# Nanobody substitutions against an Oxalobacteraceae BPSL0067 family protein

An arginine on a strand of the target, a BPSL0067 family protein from Oxalobacteraceae, met the starting nanobody through both a salt bridge and a backbone hydrogen bond. The site also included other arginines, hydrophobic strand residues and a helical edge.

Target sequence: MEYRYHGDMNQLQGHDPVGTGECVALVQAYAKAPRTVYWRPGKHVIDTSYIAPGTAIATFSSPAASFQPTHGNHAALFMYAGPKDPISHQAKYIVVMDQWKGRRVRSRRIDYYSPEAAKAKRILDSDNAAAFYVIR

Starting nanobody: QVQLVESGGGLVQAEGSLRLSCLVSGDDIEKYEMGWYRQAPGKQREFVARILDERYIKYADSVRGRFTISKDNSKKTLYLQMGSLQPEDTAVYYCRLDSRRDYWGQGTQVTVSS

Co-folded model of the target and the binder:
Amino acid sequence: MEYRYHGDMNQLQGHDPVGTGECVALVQAYAKAPRTVYWRPGKHVIDTSYIAPGTAIATFSSPAASFQPTHGNHAALFMYAGPKDPISHQAKYIVVMDQWKGRRVRSRRIDYYSPEAAKAKRILDSDNAAAFYVIR
Amino acid sequence: QVQLVESGGGLVQAEGSLRLSCLVSGDDIEKYEMGWYRQAPGKQREFVARILDERYIKYADSVRGRFTISKDNSKKTLYLQMGSLQPEDTAVYYCRLDSRRDYWGQGTQVTVSS
């Protein structure tokens, strides 16, 4: 089961924070995602040809396959993917609607980084399109 | 150190036009929402327009159709093209960068005379 906000994404932009103001609260309030203990990784976002706007996505710790609400992990509502790389067919970036520690709901672009580049540049999963999966 | 510097404000007659600029130093702007806000004397700061990219632009109802927001990522500059200006548009206009931190410019005064 995937979780999705079915409303107008443009109407979310600039709204006051919901719930605790943390990233998790946004997807729980609007996409009706359950408690994080029940979250499991679904489709890998940058490899998927179509994801409906409003779909709840998150980063997951690879070894545990669970969401850890720690620094570097994130949850958001998917808006759209950027252009696909012509060889890998992976999205070069994604655009999400999220909220951050009591800030207003806002959109941002999250770029793709290879494992080597992410390690070299110390890119957190929350800042790497490659780390996001659809929440199921 | 991230800094936002607005320019292009001034005095203009009603129905006139102005173009505001906001130059950002110390960060890239491509990945983040930027916006314009304004504050008239005795009023709370209010939203004017915001942009992430050309697909996602939002305007306050009071300025829709008269103002155009745009962002030039290579020049690290946010613009606000203001047309059909009215005296109620008189305010200090602030640029905002909504990255991991909330950055604001010092503001530029726009005064619309009748």

That arginine is R109, with numbering sequential along each chain rather than by antibody convention. Every structure and binding effect described here was computed, not measured. Each variant was made from, and compared with, the best design so far, called the reference.

## 1. L52I

L52I altered a CDR2 leucine that rested against target V95, S107 and R108. The modelled interface deteriorated sharply, and the variant could not be placed reliably on the target. Isoleucine is similarly hydrophobic but branches nearer the backbone, which suggests that shape mattered here.

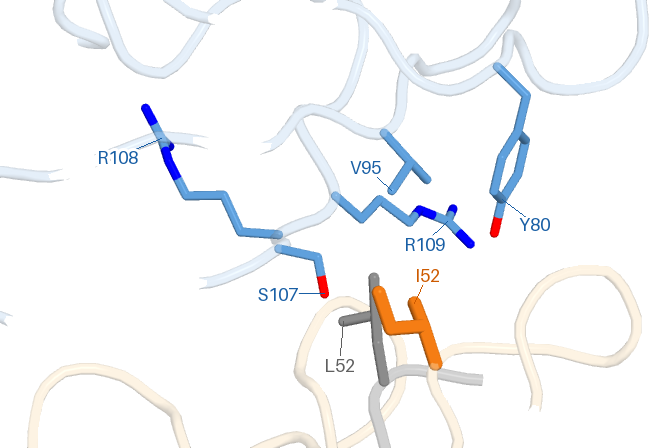
L52I, with the old side chain in gray, the new one in orange, and target Y80, V95, S107, R108 and R109 in blue. Throughout, dashed lines are the polar contacts of just the one model drawn; only those that persist from model to model count as bonds in the text.

## 2. S99F

S99F replaced a CDR3 serine whose backbone hydrogen-bonded to target R103 and R106. The substitution was predicted to be very harmful. No dependable binding geometry emerged, perhaps because the bulky ring disturbed the loop conformation supporting those bonds.

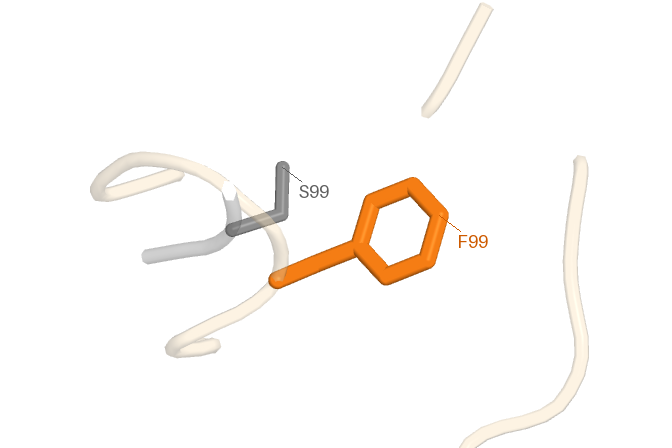
S99F, with no target residue near enough to be drawn.

## 3. E33L

In CDR1, E33L replaced a glutamate that lay against target Q13 and S107 and hydrogen-bonded to both. Predicted affinity increased, and the variant became the reference. Leucine kept only the contact with Q13, without hydrogen bonding. Elsewhere, binder Y56 lost contact with target N10, and binder R96 no longer lay near the like-charged target R104. Relief of that repulsion, or the lower cost of burying a nonpolar group, may have outweighed the lost bonds.

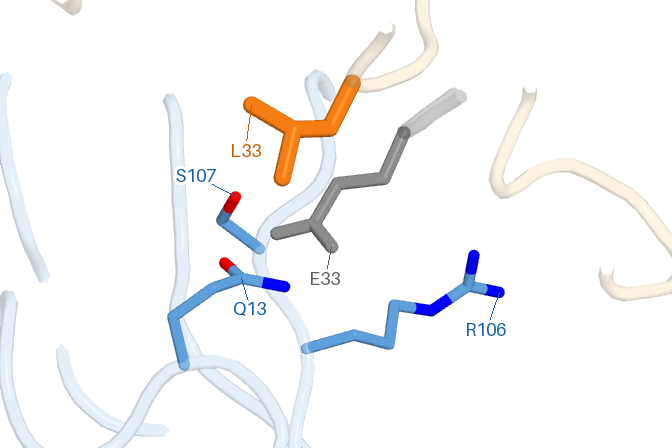
E33L with target Q13, R106 and S107.

## 4. R50Y

R50Y exchanged a CDR2 arginine that touched target Q13 and hydrogen-bonded to the backbone of target N10. The modelled interface improved, and the substitution was carried forward. Tyrosine stayed against Q13, although the N10 bond disappeared, as did a contact between binder Y56 and target S107. A neutral, rigid ring may have suited this arginine-rich site better than another flexible cation.

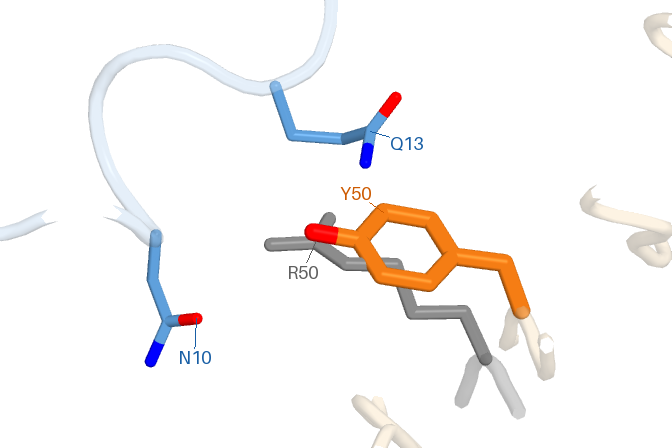
R50Y beside target N10 and Q13.

## 5. D102S

D102S removed a CDR3 carboxylate that only grazed target R103. Predicted affinity decreased. Serine scarcely reached target G102, and although some contacts formed elsewhere, binder D98 lost its salt bridge to R103, while binder S99 and R100 lost backbone bonds to target R106 and R103, respectively. Binder R96 also approached the like-charged R106. The aspartate probably helped to organize the loop and balance its charge.

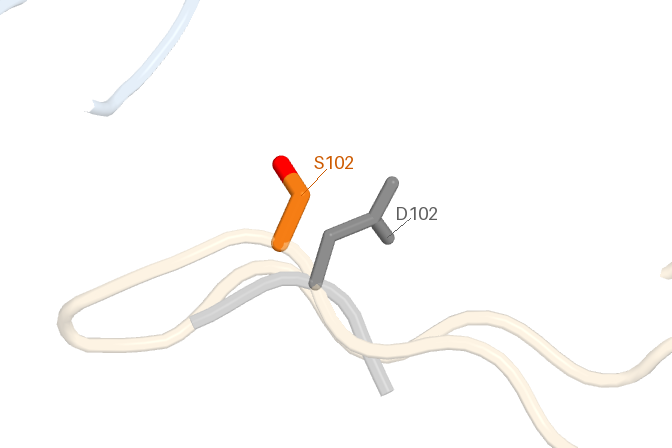
D102S, with no target residue within drawing distance.

## 6. D98Q

D98Q neutralized a CDR3 aspartate that formed a salt bridge with target R103 and a backbone hydrogen bond to target R106. The change was predicted to be harmful. Glutamine merely brushed R106, and binder S99 lost its backbone bond to R103, suggesting that the negative charge anchored the loop against these arginines.

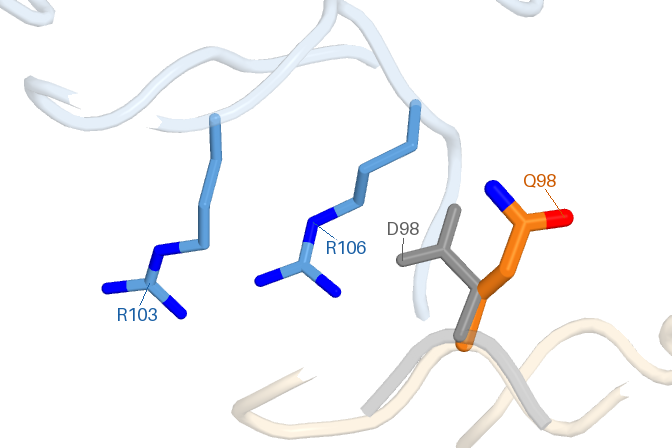
D98Q with target R103 and R106.

## 7. L52G

L52G removed the CDR2 side chain that now contacted target V95 and R108. Predicted affinity decreased steeply, and no credible complex was obtained. Glycine presumably left a gap and loosened the loop. Together with L52I, this pointed to a need for both the bulk and the shape of leucine.

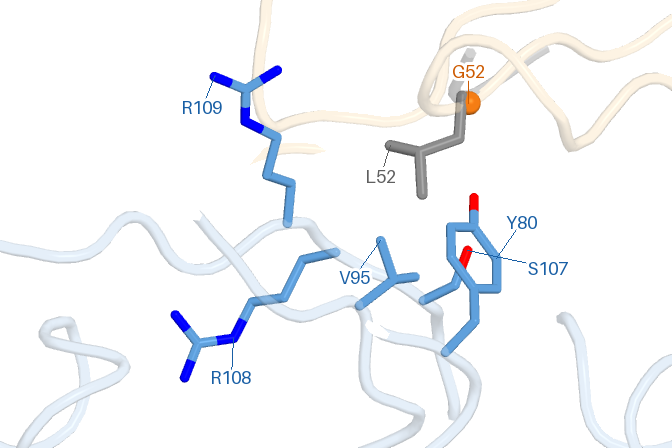
L52G laid onto the earlier design's pose, with target Y80, V95, S107, R108 and R109.

## 8. Y56F

Y56F took the hydroxyl from a CDR2 tyrosine that hydrogen-bonded to target Q13 and leaned on target M79. The modelled interface improved, making this variant the reference. Phenylalanine nestled among target M9, N10, Q13, M79 and S107. In addition, N10 gained a hydrogen bond from binder Y50 and a contact with binder K58. With no hydroxyl to satisfy, the ring may have settled more fully into this partly hydrophobic patch.

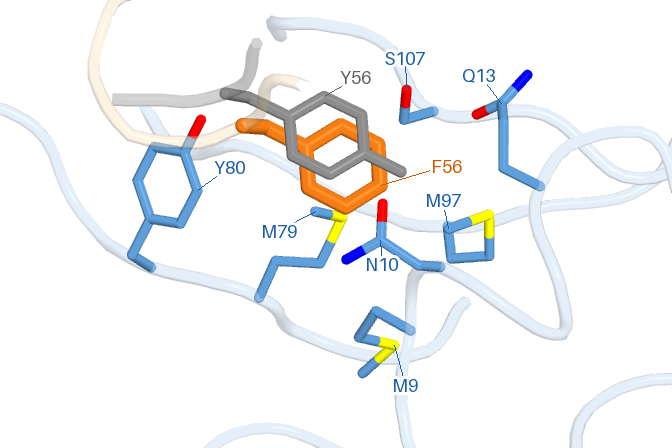
Y56F among target M9, N10, Q13, M79, Y80, M97 and S107.

## 9. K58V

K58V shortened the CDR2 lysine lying against target N10. A large decrease in predicted affinity followed. Valine still touched N10, but binder Y50 lost its hydrogen bond to that residue, and binder F56 lost contact with target M9. The branched side chain may have shifted its neighbours, although these losses hardly explain the size of the effect.

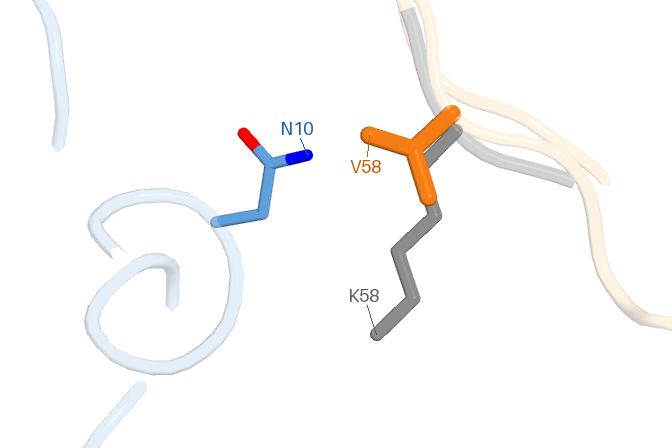
K58V next to target N10.

## 10. L33Q

L33Q placed an amide where the CDR1 leucine met target Q13. The modelled interface deteriorated. Glutamine preserved that contact, and binder L52, F56 and D98 even gained others, so the contacts do not explain the result. Since leucine also outperformed glutamate, the position appeared to favor a nonpolar side chain.

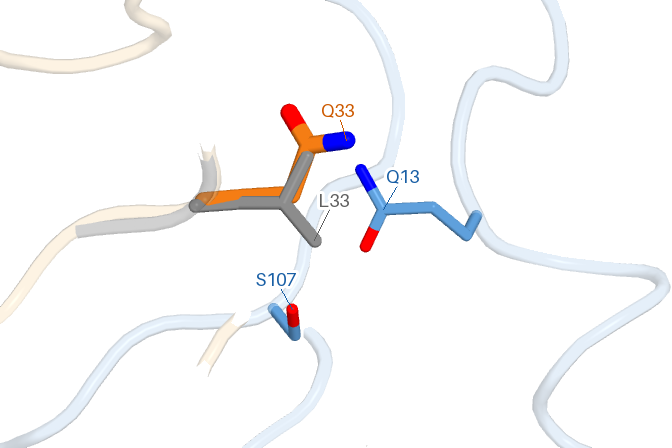
L33Q with target Q13 and S107.

## 11. R100K

R100K swapped one cation for another at a CDR3 position whose backbone hydrogen-bonded to target R103. The substitution was predicted to be harmless but offered no clear gain, so the reference stood. Lysine kept the bond, as expected of a main-chain interaction.

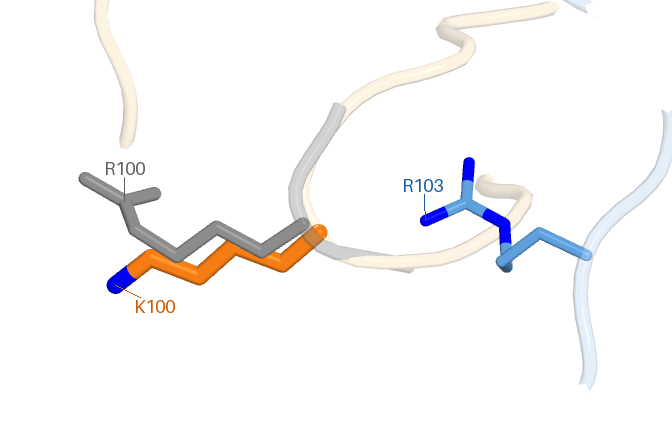
R100K beside target R103.

## 12. Y50F

Y50F removed the hydroxyl from the CDR2 tyrosine that touched target Q13 and now hydrogen-bonded to target N10. Predicted affinity decreased. The ring remained against Q13, but the hydrogen bond vanished. Binder F56 and K58 also parted from target M9 and N10, respectively, and binder D98 lost a salt bridge to target R106. Unlike the hydroxyl at binder position 56, this one seemed to help align the interface.

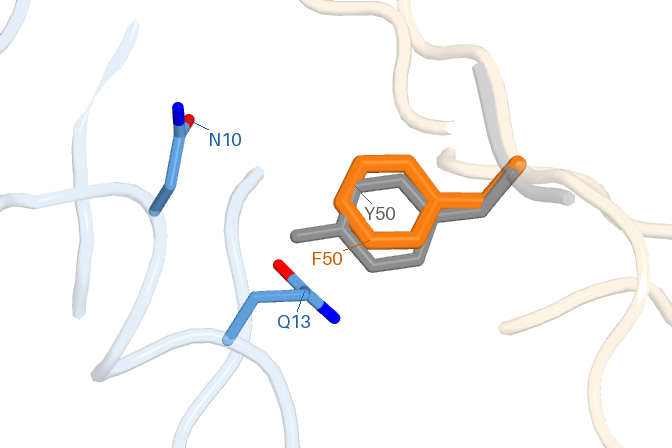
Y50F with target N10 and Q13.

## 13. R101Y

R101Y replaced a CDR3 arginine in marginal contact with target R103. Predicted affinity was essentially unchanged, and the variant was not kept. Tyrosine was just as peripheral, which probably explains the indifference.

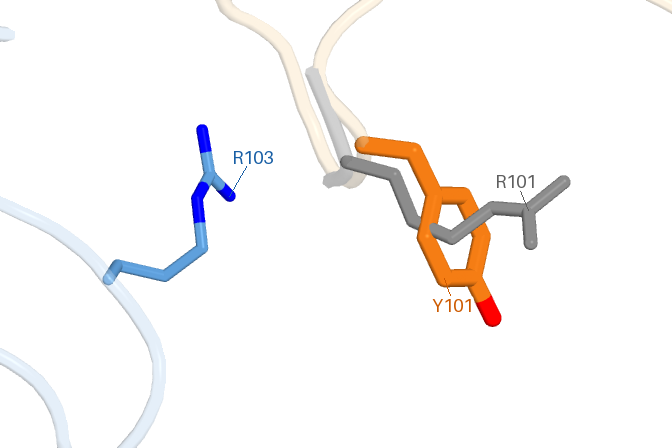
R101Y near target R103.

## 14. R101F

R101F put a nonpolar ring in place of the same arginine at the fringe of target R103. The modelled interface held steady, and the reference was retained. Phenylalanine also only skimmed R103, suggesting that neither charge nor hydrogen bonding mattered much here.

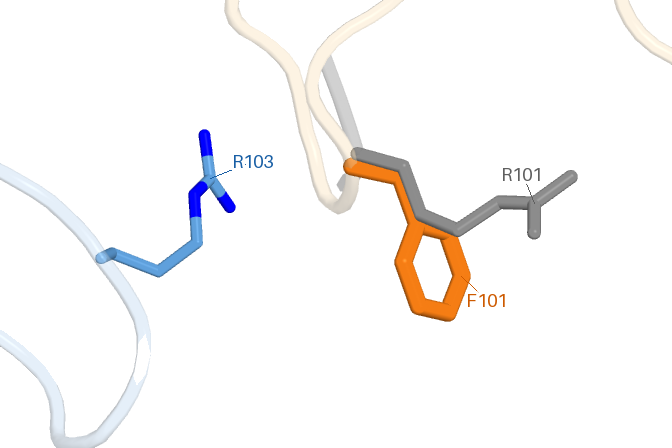
R101F near target R103.

## 15. K31R

K31R changed a CDR1 lysine that lay along target R109, bonded backbone to backbone, and also formed a salt bridge with target D111 and a hydrogen bond to target Y113. The change was predicted to be neutral and was not adopted. Arginine kept the R109 interactions and the salt bridge, losing the Y113 bond while pressing against D111. These differences may have offset one another.

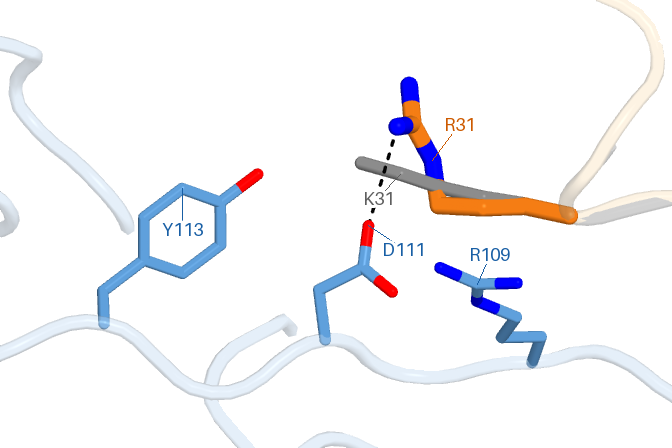
K31R with target R109, D111 and Y113.

## The final design and the target's preferences

The best design was variant 8, which combined E33L, R50Y and Y56F. Its modelled interface was greatly improved over the start and was predicted with confidence.

Final nanobody: QVQLVESGGGLVQAEGSLRLSCLVSGDDIEKYLMGWYRQAPGKQREFVAYILDERFIKYADSVRGRFTISKDNSKKTLYLQMGSLQPEDTAVYYCRLDSRRDYWGQGTQVTVSS

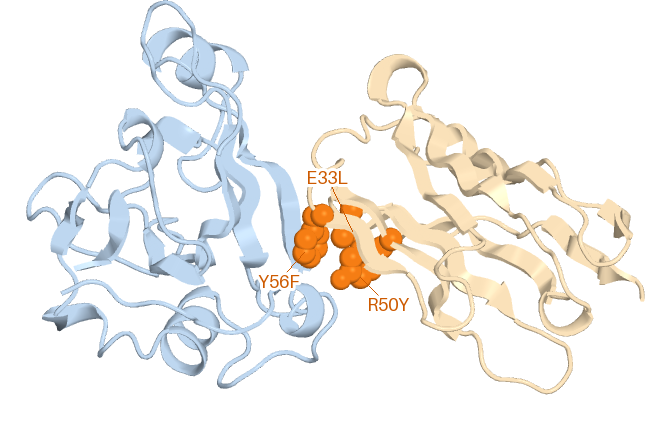
The final complex, with the target in pale blue, the binder in pale orange and the side chains that differ from the start as orange spheres.

The predictions favor an uncharged core in the binder: leucine at 52 against target V95 and R108, leucine at 33 against target Q13, phenylalanine at 56 near target M9 and M79, and tyrosine at 50 bonding to target N10, which binder K58 also contacts. Around this core they favor complementary charge, with binder D98 facing target R103 and R106, apparently supported by binder D102. Either lysine or arginine at binder position 31 paired with target D111. Binder E30 met target R109, and binder D53 and R55 met target Y80, but these positions were not varied.

The models argue most strongly against reshaping or removing the side chain of binder L52, placing a bulky ring at 99, or putting valine at 58. They also disfavor polar residues at 33, loss of the hydroxyl at 50, and neutralizing D98 or D102. Lysine at 100 and aromatic rings at 101 were tolerated without predicted benefit.